# Shaping a minibinder for canine interleukin-3

The target is dog interleukin-3, a cytokine that supports blood cell development.

Target sequence: RPFSTDLPKQYFTMINEIMEMLNKSPSPSEEPLDSNEKETLLEDTLLRPNLDVFLNASSKFHKNGLLIWNNLKEFLPLLPTPTPRGEPISIMENNWGDFQRKLKKYLEALDNFLNFKNKP

Its site is a mostly helical surface, bordered by loops, where leucines and methionines lie among charged and polar side chains. The binder is a 72-residue minibinder that presents two helices to it.

Starting binder: NELMRAIRALEAEYEELKEALIEQAEEAIEEAGGDEEAVAEALEELREQLAMAYKMYFRRLSFIIEEYRRQQ

The predicted pose of the binder on its target:
Amino acid sequence: RPFSTDLPKQYFTMINEIMEMLNKSPSPSEEPLDSNEKETLLEDTLLRPNLDVFLNASSKFHKNGLLIWNNLKEFLPLLPTPTPRGEPISIMENNWGDFQRKLKKYLEALDNFLNFKNKP
Amino acid sequence: NELMRAIRALEAEYEELKEALIEQAEEAIEEAGGDEEAVAEALEELREQLAMAYKMYFRRLSFIIEEYRRQQ
Repeated sequence: RPFSTDLPKQYFTMINEIMEMLNKSPSPSEEPLDSNEKETLLEDTLLRPNLDVFLNASSKFHKNGLLIWNNLKEFLPLLPTPTPRGEPISIMENNWGDFQRKLKKYLEALDNFLNFKNKP
Repeated sequence: NELMRAIRALEAEYEELKEALIEQAEEAIEEAGGDEEAVAEALEELREQLAMAYKMYFRRLSFIIEEYRRQQ
């Protein structure tokens, strides 16, 4: 059956590419995200402010930061800018593990937002 | 036309990304200071990064072509 889609398959592929890049750089054990961090990363009104935080942070990491940035920037025009409910996520300075774990959780929220009823 | 402009912009972005990845690898090799294992790791990382960059480029190119075909 042909696909006509408002949410192209390529956005799912782009998220998977980022996940692949994140999984290549194994992190030492990081502490689990606390409840506030999870709530912030999953809050729809913060999807755009959080994306800005991840874009800025990704440019500072050596390994796959440039590749991650290159894919993440494609989501900017897709996200609305409602009045935020809360402050955007904070990422510990120079801490790849913190960046990695928070971005993985954010990508879950982003995927749900872009595909929330159409994911097969 | 619009198709060719989009393809040229994508190619320019791809070339810039490759140049940035190569520069990062050159910096890592310089920082290795002759450590052969560290140099080998930097080159393998570069090879993997370039492969991913190509994969991303090909995906975007395919999307541009399909959008143009859909508009015809």

Initially, binder L17 and L21 on helix 1 cover target L66 and L67, while helix 2 adds M52, M56 and several charged residues. All structures and binding effects here are computed by a model, and none is measured in a laboratory. Each step makes its changes to the binder, starting from the running best.

## Step 1

Does E45→D weaken the interaction between binder and target?

Prediction: No, it tightens slightly. On helix 2, the glutamate only grazes target K63 and N64, whereas aspartate rests against K63 and forms a salt bridge. The shorter side chain may position its charge better. D45 is carried forward.

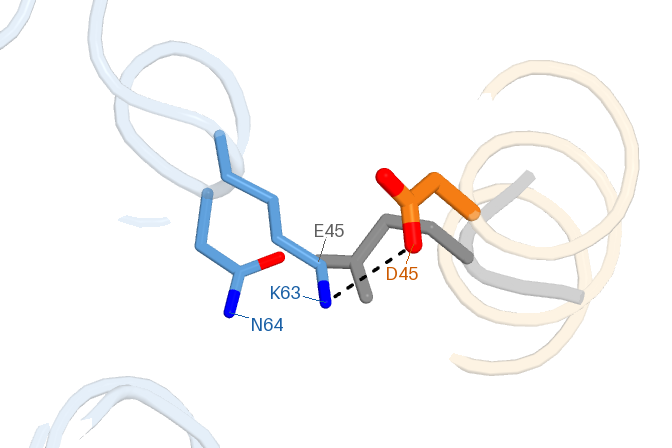
E45→D beside target K63 and N64, with the old side chain gray, the new one orange and target residues blue. Each close-up shows one of several predicted models, with close polar atoms joined by dashes; only those that persist from model to model count as bonds in the text.

## Step 2

Does the variant with E23→A and E67→Q bind less well than the running best?

Prediction: No, just as well. Binder position 23, on helix 1, has no steady contact either way. Position 67, on helix 2, trades packing against target F3 for packing and a hydrogen bond with S4. Neither change is kept.

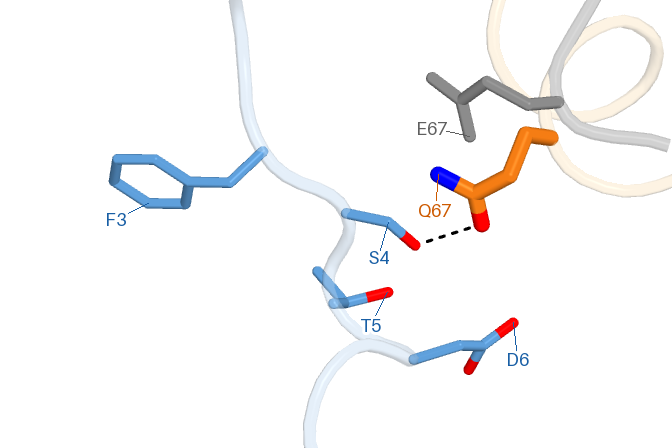
E67→Q with target F3, S4, T5 and D6.

## Step 3

How does L3→M stack up against the running best on binding?

Prediction: Roughly level. At the start of helix 1, neither hydrophobic side chain holds a target contact, which probably explains the tie. Leucine stays.

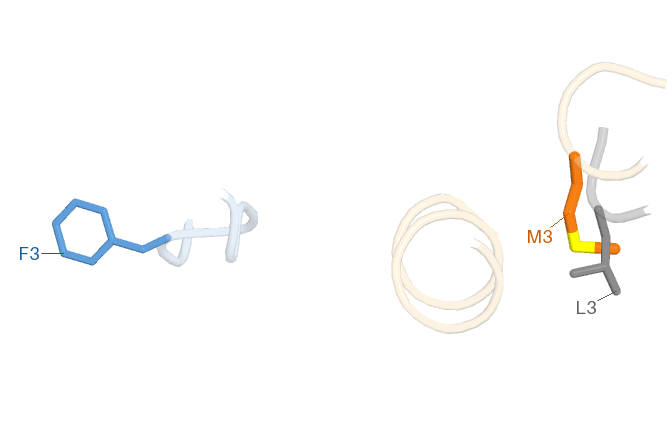
L3→M with target F3.

## Step 4

Do M56→K and E67→R weaken the interaction?

Prediction: Yes, they weaken it. Binder M56 lies against target L67 and N70. Lysine gives up L67, hydrogen-bonds to target N70 and pairs with E74, while binder R67 loses target F3 and the pose shifts. Polar bonds may not repay the lost hydrophobic packing, though the two changes are not separated. Both are dropped.

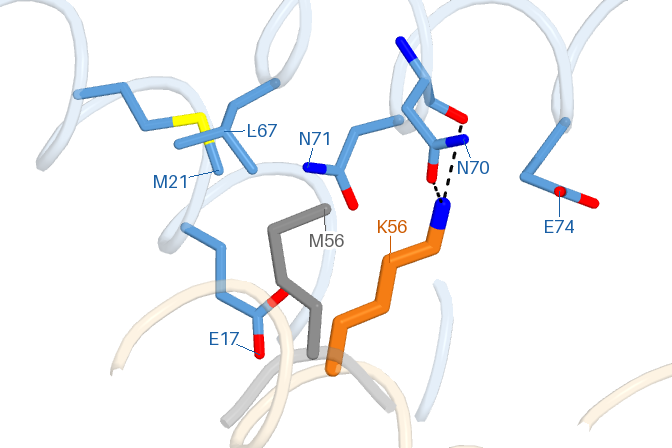
M56→K among target L67, N70, N71 and E74.

## Step 5

Does the R8→E variant bind less well than the running best?

Prediction: No, about as well. This helix 1 position has no lasting target contact with either charge. Arginine stays.

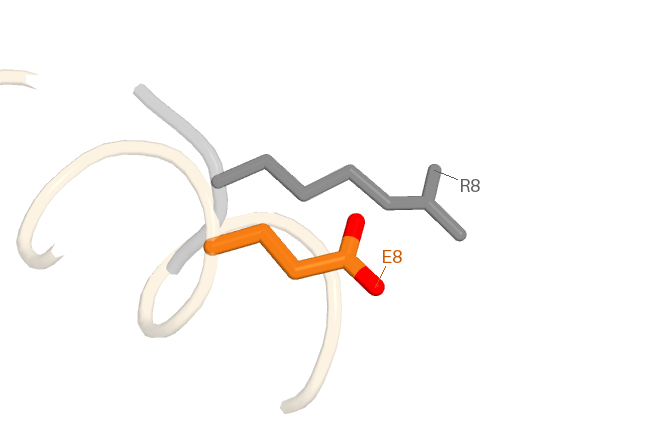
R8→E, with no target residue near enough to draw.

## Step 6

How does E67→H compare with the running best on binding?

Prediction: Roughly level. Histidine loses the glutamate's contact with target F3, suggesting that this contact contributes little. The change is set aside.

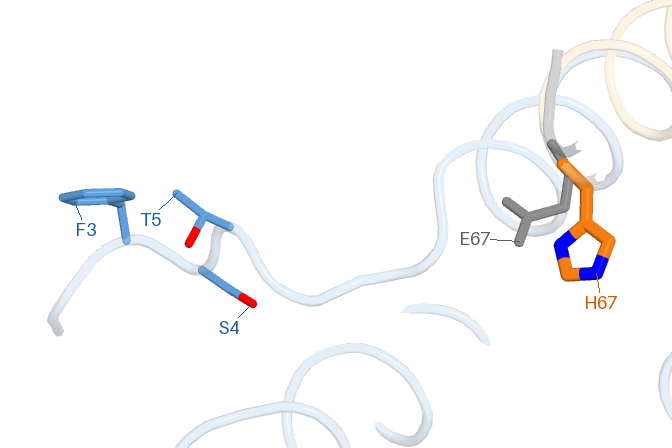
E67→H with target F3, S4 and T5.

## Step 7

Does E2→N weaken the interaction?

Prediction: No, it is essentially unaffected. Binder E2, at the tip of helix 1, touches target F3, while asparagine finds no steady partner. Again an F3 contact seems dispensable. The running best stands.

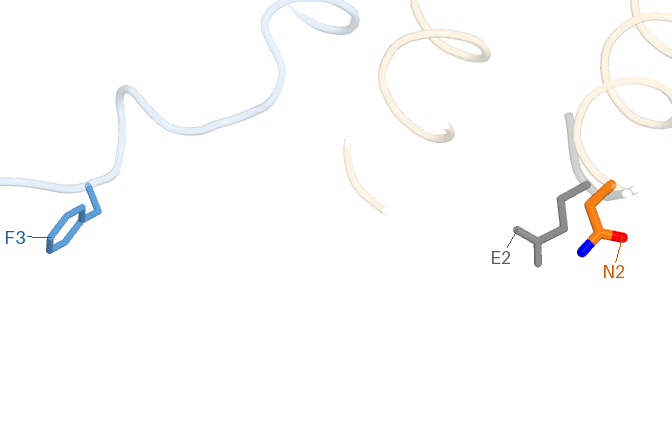
E2→N with target F3.

## Step 8

Does the variant with D45→E and M52→I bind less well?

Prediction: No, just as well. Binder position 45 loses its salt bridge to target K63. Binder M52 spans target E20, M21 and L67, but the shorter, branched isoleucine reaches only L67. The contacts do not explain why these losses are tolerated. Neither change is kept.

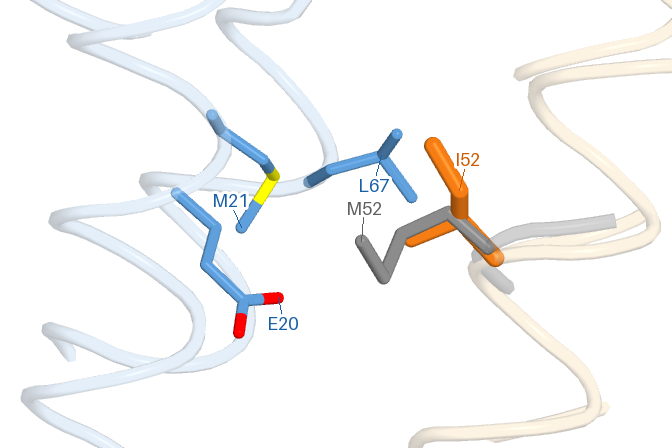
M52→I with target E20, M21 and L67.

## Step 9

How do A6→K and R8→E together stack up on binding?

Prediction: About even with the running best. Neither helix 1 position engages the target steadily, before or after, so their charges probably matter little. Both changes are left behind.

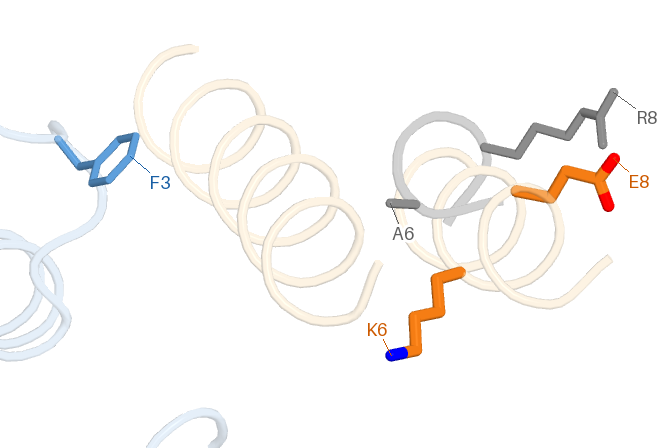
A6→K and R8→E with target F3.

## Step 10

Does Q24→Y weaken the interaction?

Prediction: Yes, probably. On helix 1, glutamine hydrogen-bonds to the backbone of target K63 and touches L66. Tyrosine leans on target H62 and K63 instead, and binder L17 and L21 also lose L66. The bulky ring may unsettle this leucine cluster. Glutamine stays.

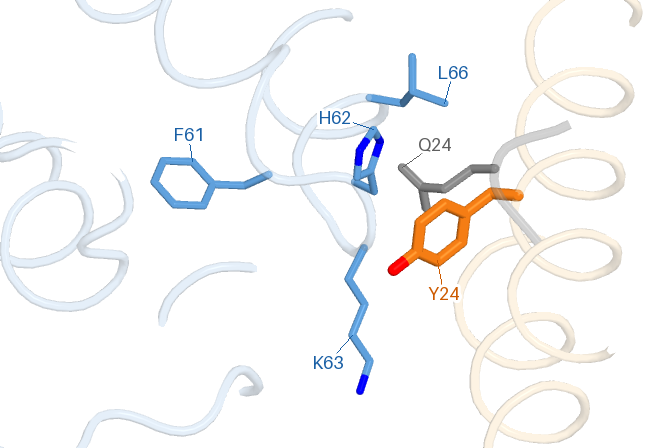
Q24→Y with target F61, H62, K63 and L66.

## Step 11

Does the variant with D45→E and Y54→E bind less well?

Prediction: No, about as well. Binder position 54, on helix 2, has no steady contact in either form. Binder E45 merely brushes target K63, so the lost salt bridge seems a small benefit at most. Neither change is adopted.

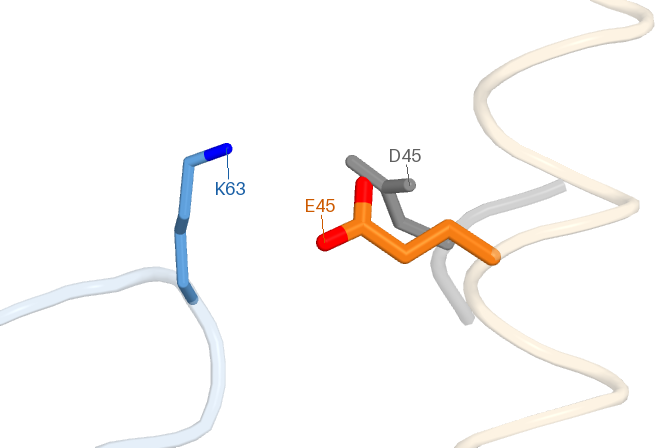
D45→E with target K63.

## Step 12

How do A53→R and M56→L stack up against the running best on binding?

Prediction: Far behind it. Beforehand, binder A53 grazes target L67, and binder M56 sits against L67 and N70. The variant cannot be placed reliably, so its contacts are unknown. A large, charged arginine might crowd this patch, or leucine might fit poorly. Both are discarded.

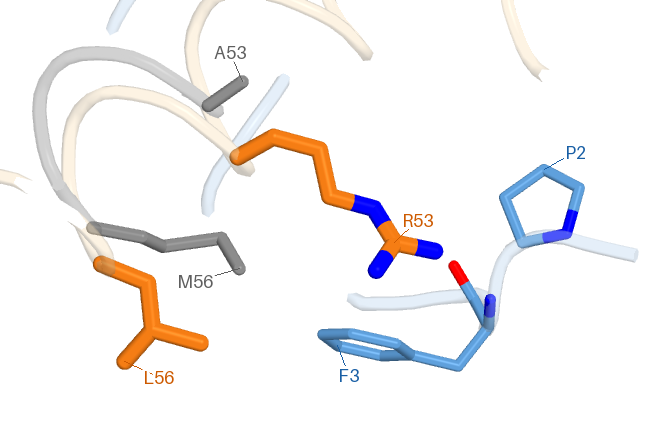
M56→L and A53→R with target P2 and F3, the old binder laid onto the new pose.

## Step 13

Do A28→R and E67→Q weaken the interaction?

Prediction: No, it is essentially unchanged. Binder position 28, on helix 1, has no steady partner as alanine or arginine, and position 67 again swaps target F3 for S4. The running best holds.

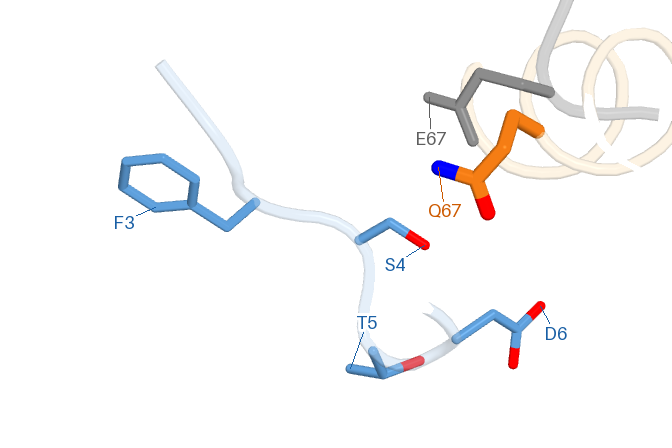
E67→Q beside target F3, S4, T5 and D6.

## Step 14

Does the variant with E13→N and A28→R bind less well?

Prediction: No, it binds better. Binder E13, on helix 1, pairs with target K73 but sits near the like charge of E74. Neutral asparagine hydrogen-bonds to target N70 and K73, plausibly relieving repulsion. Binder R28 now touches target H62, and binder R60 gains a salt bridge to target E17. Step 13 hints that R28 is insufficient, but neither change is tested alone. Both are carried forward.

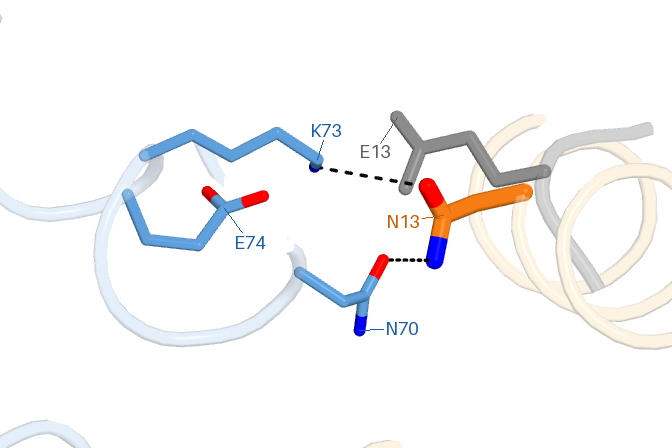
E13→N with target N70, K73 and E74.

## Step 15

How do R8→E and Q49→E compare with the running best on binding?

Prediction: Ahead of it. On helix 2, position 49 stays against target L67 while its hydrogen bonding moves from the backbone of H62 and K63 to that of N64. Binder D45 and K55 regain salt bridges to target K63 and E20, respectively. R8→E still makes no steady contact and has no clear effect alone in step 5, so E49 is the likelier contributor, perhaps by seating the helix better against the loop. Both are kept.

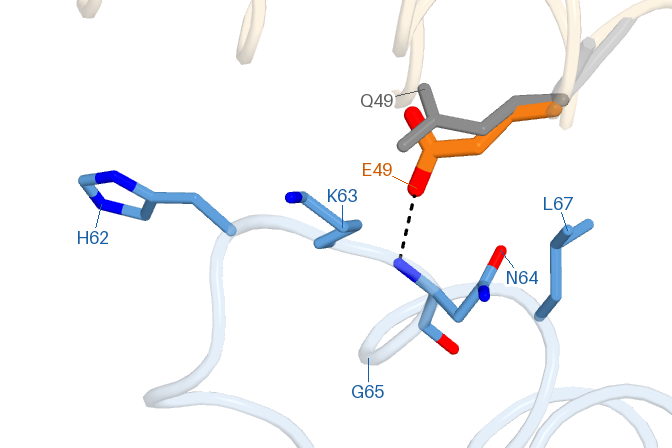
Q49→E with target H62, K63, N64 and L67.

## Step 16

Do M56→R and R60→S weaken the interaction?

Prediction: Yes, greatly. Binder position 56 leaves target E17 and L67 for N70, N71 and E74, bringing its positive charge near K73. Binder R60 touches target M14, pairs with E17 and hydrogen-bonds to N71, whereas the small serine scarcely reaches target Q10. The pose shifts, possibly because two helix 2 anchors go at once. Both changes are rejected.

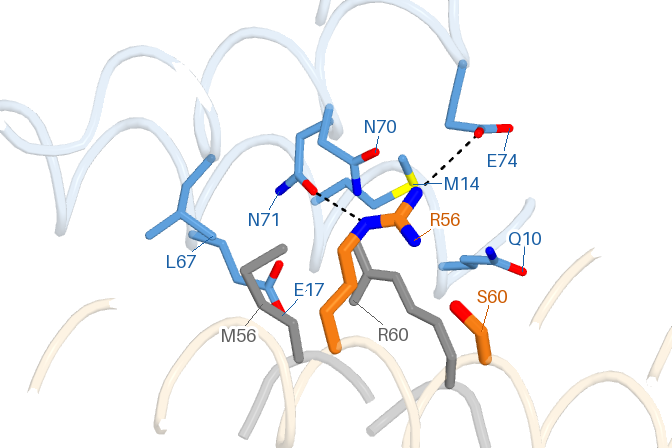
M56→R and R60→S among target Q10, M14, E17, L67, N70, N71 and E74.

## The overall best

The step 15 design carries R8→E, E13→N, A28→R, E45→D and Q49→E. It is predicted to bind far better than the start, with a confidently modelled interface.

Final binder: NELMRAIEALEANYEELKEALIEQAEERIEEAGGDEEAVAEALEDLREELAMAYKMYFRRLSFIIEEYRRQQ

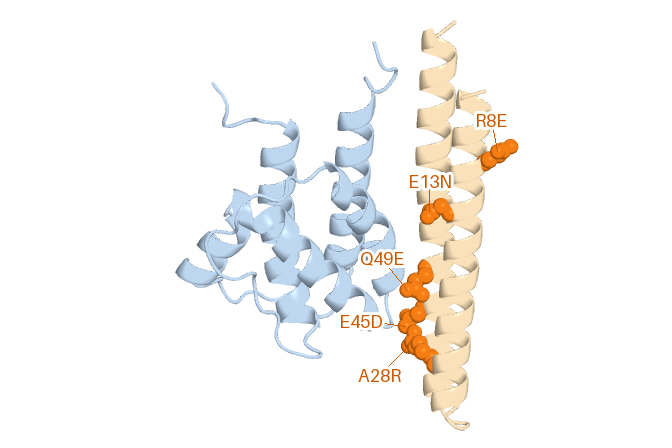
The final complex, with the target pale blue, the binder pale orange and side chains that differ from the start as orange spheres.

## What does this target want?

The predictions favor a hydrophobic center, with binder L17, L21, M52 and M56 covering target L66, L67 and M21. Isoleucine appears tolerable at binder position 52. Alongside, the positive side chains of binder K55, R59 and R60 meet target E17 and E20.

At the edges, they favor a neutral hydrogen-bonding residue at binder position 13, facing target N70 and K73. Along the target's H62–N64 loop, they favor binder Q24, R28 and the acidic D45 and E49.

The predictions argue against a positive charge at binder position 56 and against disturbing A53, M56 or R60, although all that evidence comes from paired changes. Tyrosine at 24 is probably unfavorable too. The single changes at binder positions 2, 3, 8 and 67 make little predicted difference.